Side-chain swaps in a minibinder against a Bradyrhizobium SH3 domain-containing protein

The starting design was an 83-residue helical minibinder that lay across the strands and neighboring loops of its target, an SH3 domain-containing protein from Bradyrhizobium. All structures and outcomes here were computed by a model, and none was tested experimentally.

Target sequence: MKKLRLAAAALFAFPAISHASYTECSVPKETELANRPGGQTEPRWSPIEKGQKVAIRDTYRDWVFVVHYDKDSGESLYGWVQRDGLANCRAKDGTP

Starting design: NNSEDSFSPEQLEHMQKFDEVMRQLARKVIATGKPLTKDEIREAFKSVDLKVSERLVAHFAGFMGMDADGFRNFPSPAFLAAQ

In silico complex, binder last:
Amino acid sequence: MKKLRLAAAALFAFPAISHASYTECSVPKETELANRPGGQTEPRWSPIEKGQKVAIRDTYRDWVFVVHYDKDSGESLYGWVQRDGLANCRAKDGTP
Amino acid sequence: NNSEDSFSPEQLEHMQKFDEVMRQLARKVIATGKPLTKDEIREAFKSVDLKVSERLVAHFAGFMGMDADGFRNFPSPAFLAAQ
Repeated sequence: MKKLRLAAAALFAFPAISHASYTECSVPKETELANRPGGQTEPRWSPIEKGQKVAIRDTYRDWVFVVHYDKDSGESLYGWVQRDGLANCRAKDGTP
Repeated sequence: NNSEDSFSPEQLEHMQKFDEVMRQLARKVIATGKPLTKDEIREAFKSVDLKVSERLVAHFAGFMGMDADGFRNFPSPAFLAAQ
């Protein structure tokens, strides 16, 4: 059984050990990517599908820069999403 | 613990390589003051053995810069300093 982590607290990144941890979240709704904080969504980028996981790589105000790795396509999708569009955020071990 | 839902070691390595590409490209923009060329972008991905689609090449060529608050689209000053 998975150890419970508080979802609301999981939006915060730990004080960084830059090679040791990252924040992983899910997207509860299909979520379009923006090219910059406060920017318009980029129609040439596929949206992140409902339920998929993203890793937070950077933050700016109400926006987070995320990466999604689609194993089936082998392509990484990157872009900005609103912080409150993410859920179930948890700190993870980032060591390969 | 649902760590089985986490990114795999291969996916984590991919993200680290992508971060290195972002740092290389950001340093180049800072050093030259010029927009990136598509060849520079392709070379950065090649340097870490990552494939890159032409869609992503066009994205980096069109979007690397600063917003009105002086914040880079990506990587940020905080990201560059986190090494």

The binder's first helix and the loop before it supplied much of the interface. Binder Phe7, Leu12 and Met15 covered a largely nonpolar target surface that included Tyr22, Ala55, Val67, Tyr69 and Pro96. Binder Asp19 and Arg55 formed salt bridges with target Arg57 and Glu75, respectively. Farther along, binder His59, Phe63 and Phe74 rested on target Trp45, Asn35 and Phe65 in turn.

In trial 1, H14N raised predicted binding. In helix 1, binder His14 had leaned on target Tyr69 and hydrogen-bonded to target Ser76, whereas the smaller asparagine only grazed Tyr69. The binder shifted, bringing its Phe7 against target Glu24 and its Phe79 against target Arg57. The benefit may have come from this reseating, since the swapped position itself lost contact. This variant became the running best.

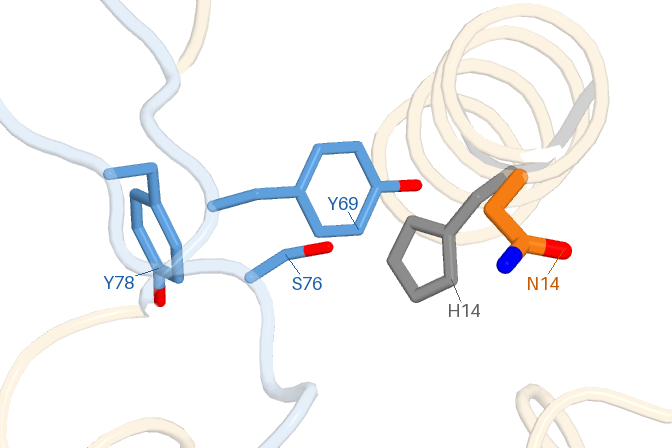
H14N near target Tyr69, Ser76 and Tyr78, with the old side chain in gray, the new one in orange and target residues in blue. Only one of the repeated predictions is pictured each time, with dashes for its possible hydrogen bonds; only those that persist from model to model count as bonds in the text.

When trial 2 made D19K, predicted binding went down sharply. Binder Asp19, in helix 1, had paired with target Arg57, and with lysine there the model could not place the binder reliably. Facing arginine with another positive charge probably turned attraction into repulsion. Asp19 stayed.

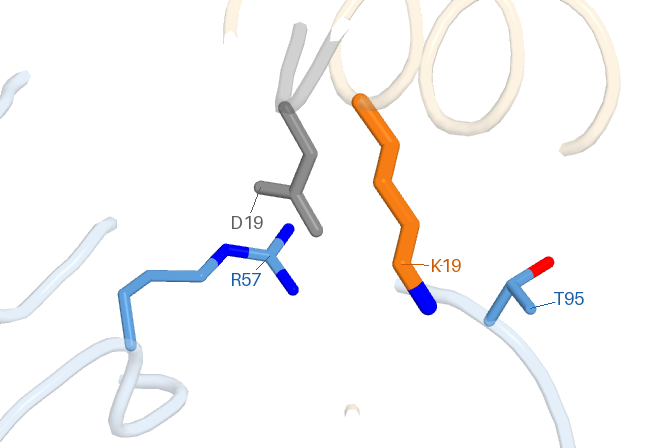
D19K beside target Arg57 and Thr95.

The F79D variant of trial 3 was predicted to bind worse. Binder Phe79, in helix 5, had lain against target Arg57, but aspartate found no lasting partner. The binder moved, and its Ser6 and Phe7 lost their contacts with target Lys53. Although aspartate can pair with arginine, this position seemed better served by a broad ring, so Phe79 was kept.

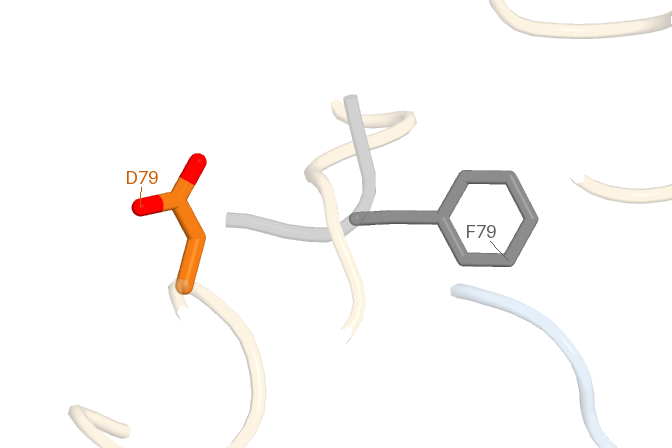
F79D, with the old binder laid onto the new pose and no target residue near enough to draw.

For N14L with R55N, in trial 4, the model expected binding to fall steeply. Binder Asn14 had only brushed target Tyr69, while binder Arg55, in helix 3, had formed a salt bridge with target Glu75. The variant had no dependable placement. Losing the charge pair is a plausible cause, but the leucine could also have contributed. Neither swap was kept.

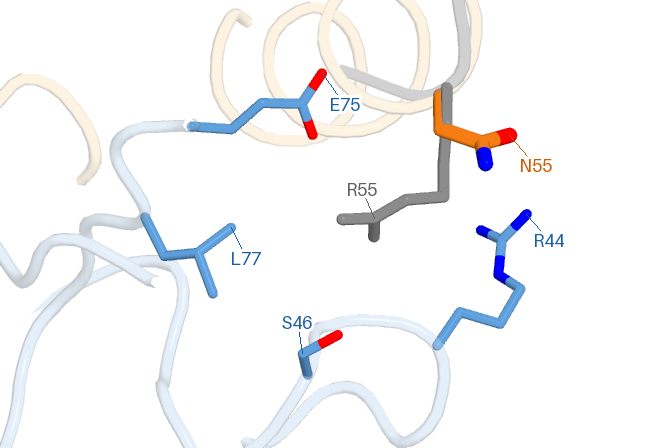
R55N laid onto the earlier design's pose, near target Arg44, Ser46, Glu75 and Leu77.

In trial 5, variant S76R was modelled as affinity-lowering. From a loop, binder Ser76 had made both side-chain and backbone hydrogen bonds with target Asp58. Arginine held no stable contact despite its complementary charge, and the binder shifted, gaining hydrogen bonds to target Arg44 and Trp45 that did not make up the loss. The short serine probably fitted a spacing that arginine could not, and it stayed.

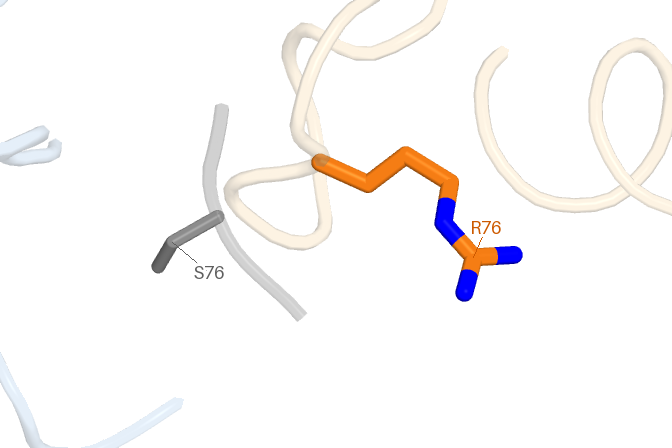
S76R, with the old binder overlaid on the new pose and no target residue within drawing range.

In trial 6, M64L kept predicted binding steady. Neither side chain at this helix 3 position engaged the target consistently, which may explain why one hydrophobic residue could stand in for another. Elsewhere, a hydrogen bond to target Lys53 and a salt bridge with target Arg36 disappeared at no evident cost. The running best retained Met64.

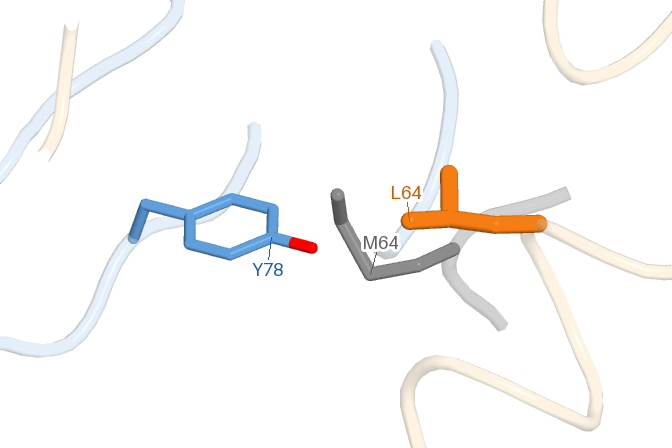
M64L with target Tyr78.

When trial 7 made N73Q, predicted binding went down. Binder Asn73, in helix 4, had only skimmed target Trp80, and the longer glutamine did the same, while binder His59 gained a hydrogen bond to target Trp45. These contacts do not explain the decline. The swap was dropped.

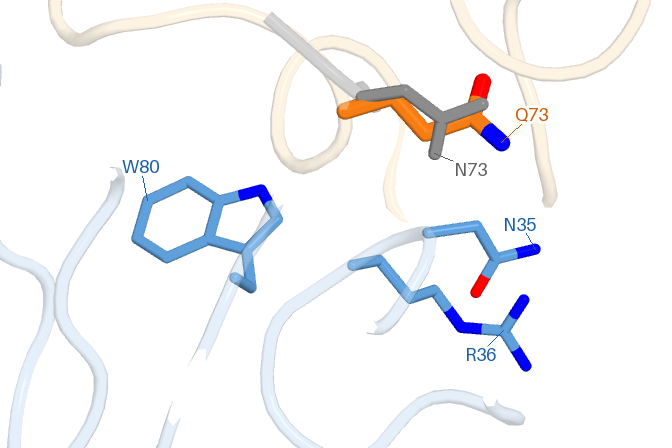
N73Q near target Asn35, Arg36 and Trp80.

The E13Q variant of trial 8 was predicted to bind about equally well. In helix 1, glutamate and glutamine both rested against target Pro96, suggesting that this contact depended on their similar shape and had little need of a charge. Glu13 remained in the running best.

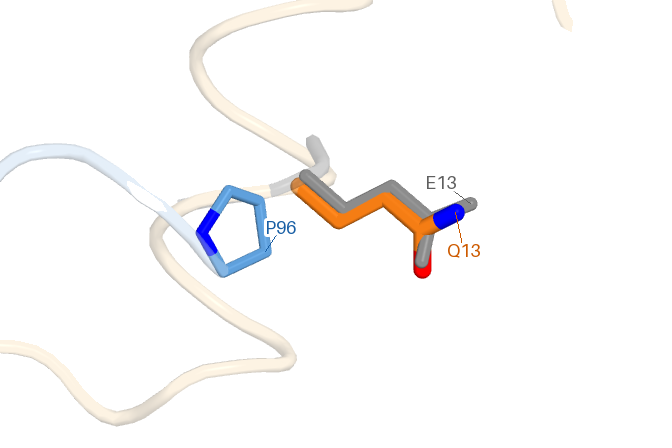
E13Q beside target Pro96.

For L12H with F63W, in trial 9, the model expected a large fall in binding. Binder Leu12, in helix 1, had nestled among target Tyr22, Gly94 and Pro96, and binder Phe63, in helix 3, had met target Asn35 and Trp45. No convincing bound arrangement remained. Histidine may have been too polar for the first site, or tryptophan too bulky for the second, but the effects could not be separated. Both were discarded.

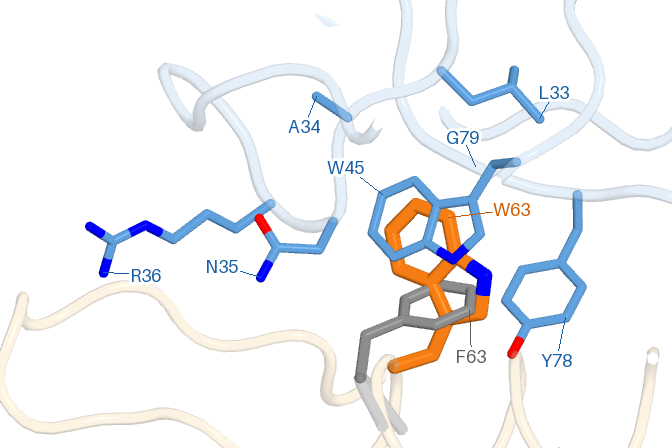
F63W laid onto the earlier design's pose, among target residues including Asn35, Arg36, Trp45 and Tyr78.

In trial 10, variant M15D was modelled as strongly affinity-lowering. Binder Met15 had reached from helix 1 to target Ala55, Arg57 and Val67, and with aspartate the binder's placement became uncertain. Burying a charge against alanine and valine probably cost more than the nearby arginine could repay, because a carboxylate gives up its water reluctantly. Met15 stayed.

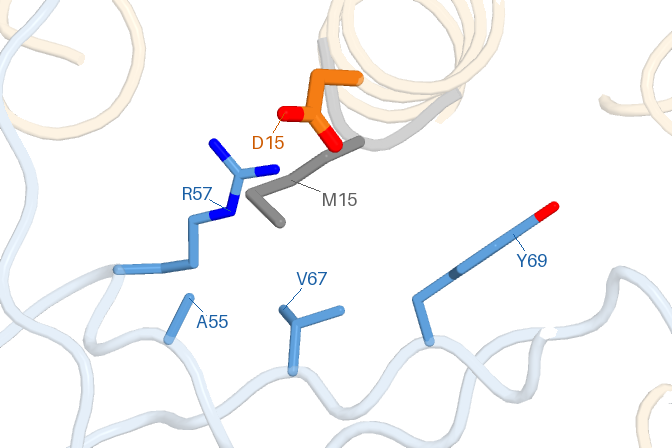
M15D with target Ala55, Arg57, Val67 and Tyr69.

In trial 11, G70Y raised predicted binding greatly. Binder Gly70, in helix 4, had made no lasting contact, whereas tyrosine lay against target Arg36 and hydrogen-bonded to target Trp80. The binder resettled, adding packing on target Tyr78 and hydrogen bonds with target Trp45 and Asn35, although its Asp67 lost a salt bridge with Arg36. A ring tipped with a hydroxyl seemed well suited to this partly polar, partly aromatic patch. G70Y joined H14N in the running best.

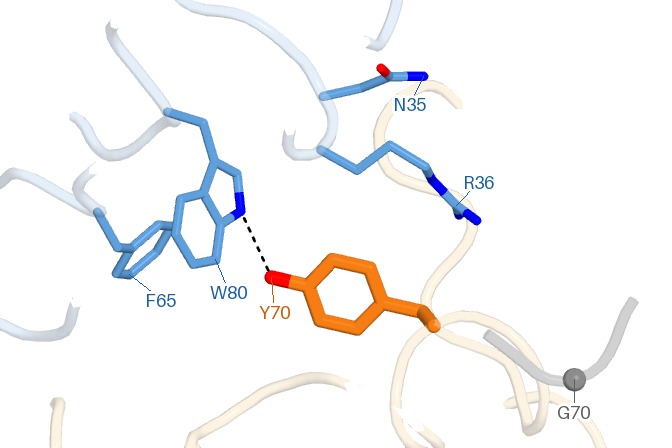
G70Y near target Asn35, Arg36, Phe65 and Trp80, with the old binder laid onto the new pose.

When trial 12 made Y70D and F74V together, predicted binding went far down. In helix 4, binder Tyr70 had engaged target Arg36 and Trp80, and binder Phe74 had covered target Pro37, Tyr60 and Trp80. Without the two rings, the model found no trustworthy fit. The shorter side chains probably could not span this surface, though the share due to each was unclear. Neither was carried forward.

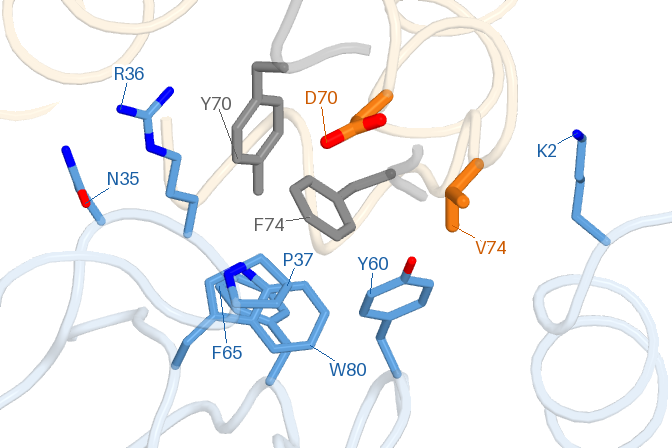
Y70D and F74V among target residues including Arg36, Pro37, Tyr60 and Trp80.

The P75N variant of trial 13 was predicted to bind much worse. Binder Pro75, in the loop after helix 4, had lightly touched target Asp58, and asparagine made only faint contact with target Asp58 and Thr59. The binder shifted, losing hydrogen bonds to target Glu75 and Trp45 and packing on target Glu24. Asparagine may have loosened the loop without offering useful packing in return. It was set aside.

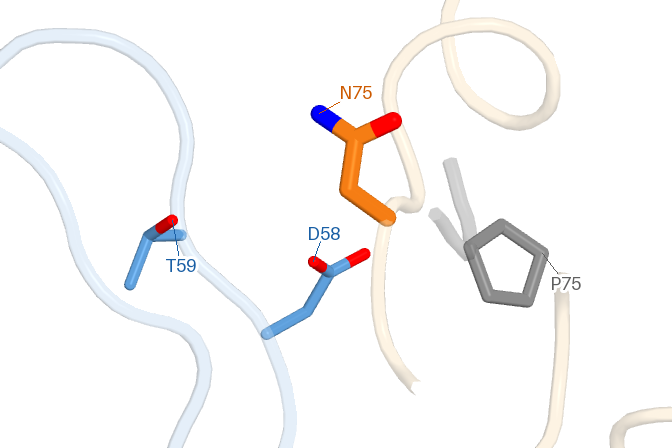
P75N near target Asp58 and Thr59, with the old binder overlaid on the new pose.

For Q16H, in trial 14, the model expected binding to hold. Binder Gln16, in helix 1, had hydrogen-bonded to the backbone of target Gly94 and rested on target Pro96. Histidine did both jobs, which probably explains the tolerance, and its added contact with target His19 brought no clear benefit. Gln16 was retained.

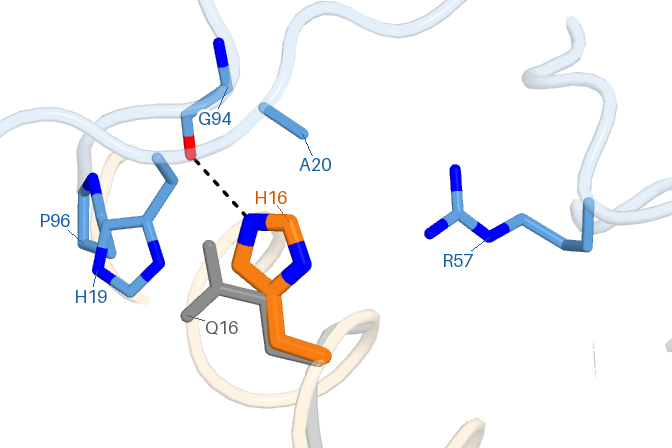
Q16H with target His19, Ala20, Arg57, Gly94 and Pro96.

In trial 15, variant F74H was modelled as strongly affinity-lowering. Where binder Phe74 had spanned target Pro37, Tyr60 and Trp80, histidine reached only Tyr60. Binder Tyr70 spread onto Pro37 and Trp80, but helix 3 lost contacts with target Tyr78, Trp45 and Gln40. A smaller, more polar ring was apparently a poor substitute on this hydrophobic patch, so Phe74 stayed.

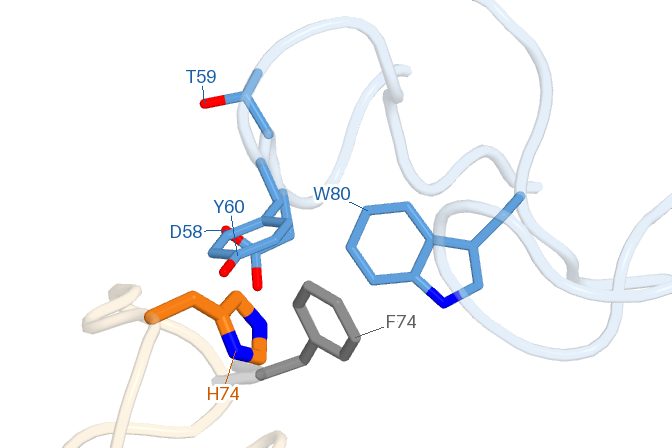
F74H near target Asp58, Thr59, Tyr60 and Trp80, with the old binder laid onto the new pose.

In trial 16, P75F raised predicted binding. Binder Pro75 had scarcely reached target Asp58, but phenylalanine pressed against target Asp58, Phe65 and Trp80. Binder Met22, Tyr70 and Phe74 also gained contacts with target Phe65, Asn35 and Arg36, respectively, while binder Asp69 lost a salt bridge with Arg36. Read beside P75N, this suggests that proline was dispensable if its replacement could fill the space by the target's aromatic rings. P75F entered the running best.

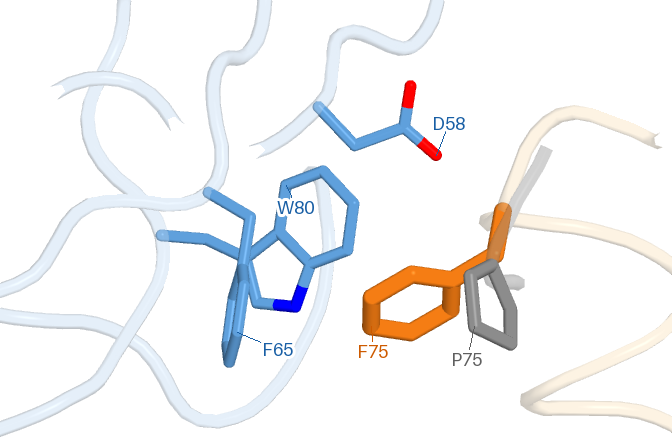
P75F with target Asp58, Phe65 and Trp80.

When trial 17 made F18S and M22F together in helix 1, predicted binding went up. Binder Phe18 had lain against target Phe65 and Tyr78; serine left Phe65 but stayed against Tyr78 and added hydrogen bonds to it. Binder Phe22 took over methionine's contact with Phe65. Binder Asp19 gained contacts with target Arg57 and Tyr78, while packing on target Ala55 was lost. Moving the ring one helical turn may have made room for polar bonds to Tyr78 while keeping Phe65 covered, but neither swap can be credited alone. Both were kept.

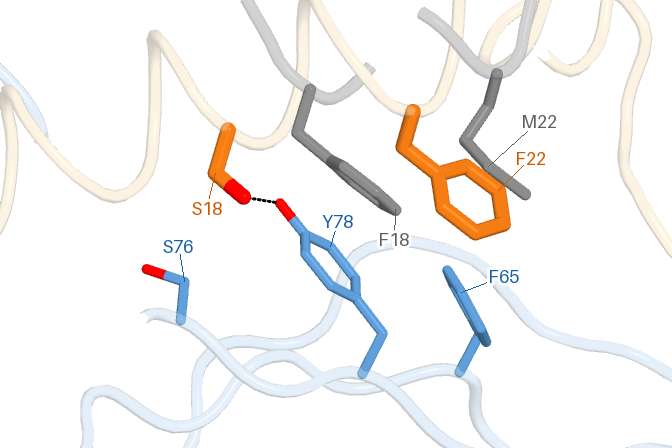
F18S and M22F with target Phe65, Ser76 and Tyr78.

The best design overall carried H14N, F18S, M22F, G70Y and P75F. It was predicted to bind far better than the start, with a confidently modelled interface.

Final design: NNSEDSFSPEQLENMQKSDEVFRQLARKVIATGKPLTKDEIREAFKSVDLKVSERLVAHFAGFMGMDADYFRNFFSPAFLAAQ

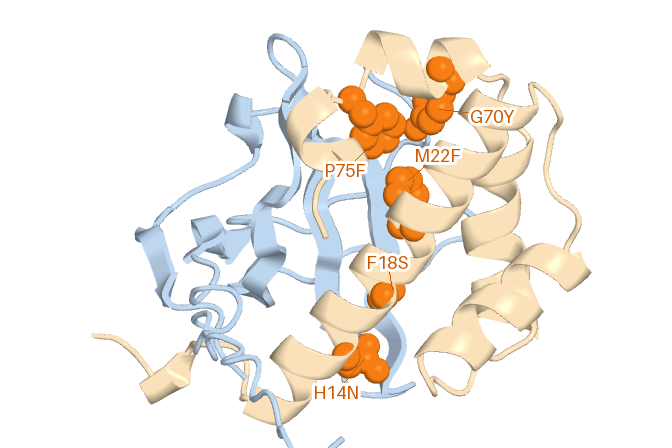
The whole final complex, with the target in pale blue, the binder in pale orange and side chains that differ from the start as orange spheres.

Taken together, the predictions favored large aromatic side chains over the target surface formed by Arg36, Pro37, Tyr60, Phe65 and Trp80. Binder Tyr70, Phe74 and Phe75 supplied them, with Phe79 against target Arg57. Along helix 1, the predictions favored hydrophobic Met15, acidic Asp19 opposite target Arg57, Ser18 and Phe22 as a pair, and Asn14, which ended up hydrogen-bonded to target Gly74 and Ser76. The binder's own small, polar Ser76 suited target Asp58. Binder Leu12, Arg55 and Phe63 also seemed worth keeping, although they were changed only in double swaps and Arg55 eventually traded its salt bridge for a hydrogen bond to target Ser46.

Binder positions 13, 16 and 64 tolerated the mild swaps tried. The predictions disfavored a negative charge at 15 or 79, a long positive side chain at 19 or 76, a smaller polar residue in place of phenylalanine at 74 or 75 and, for unclear reasons, glutamine at 73.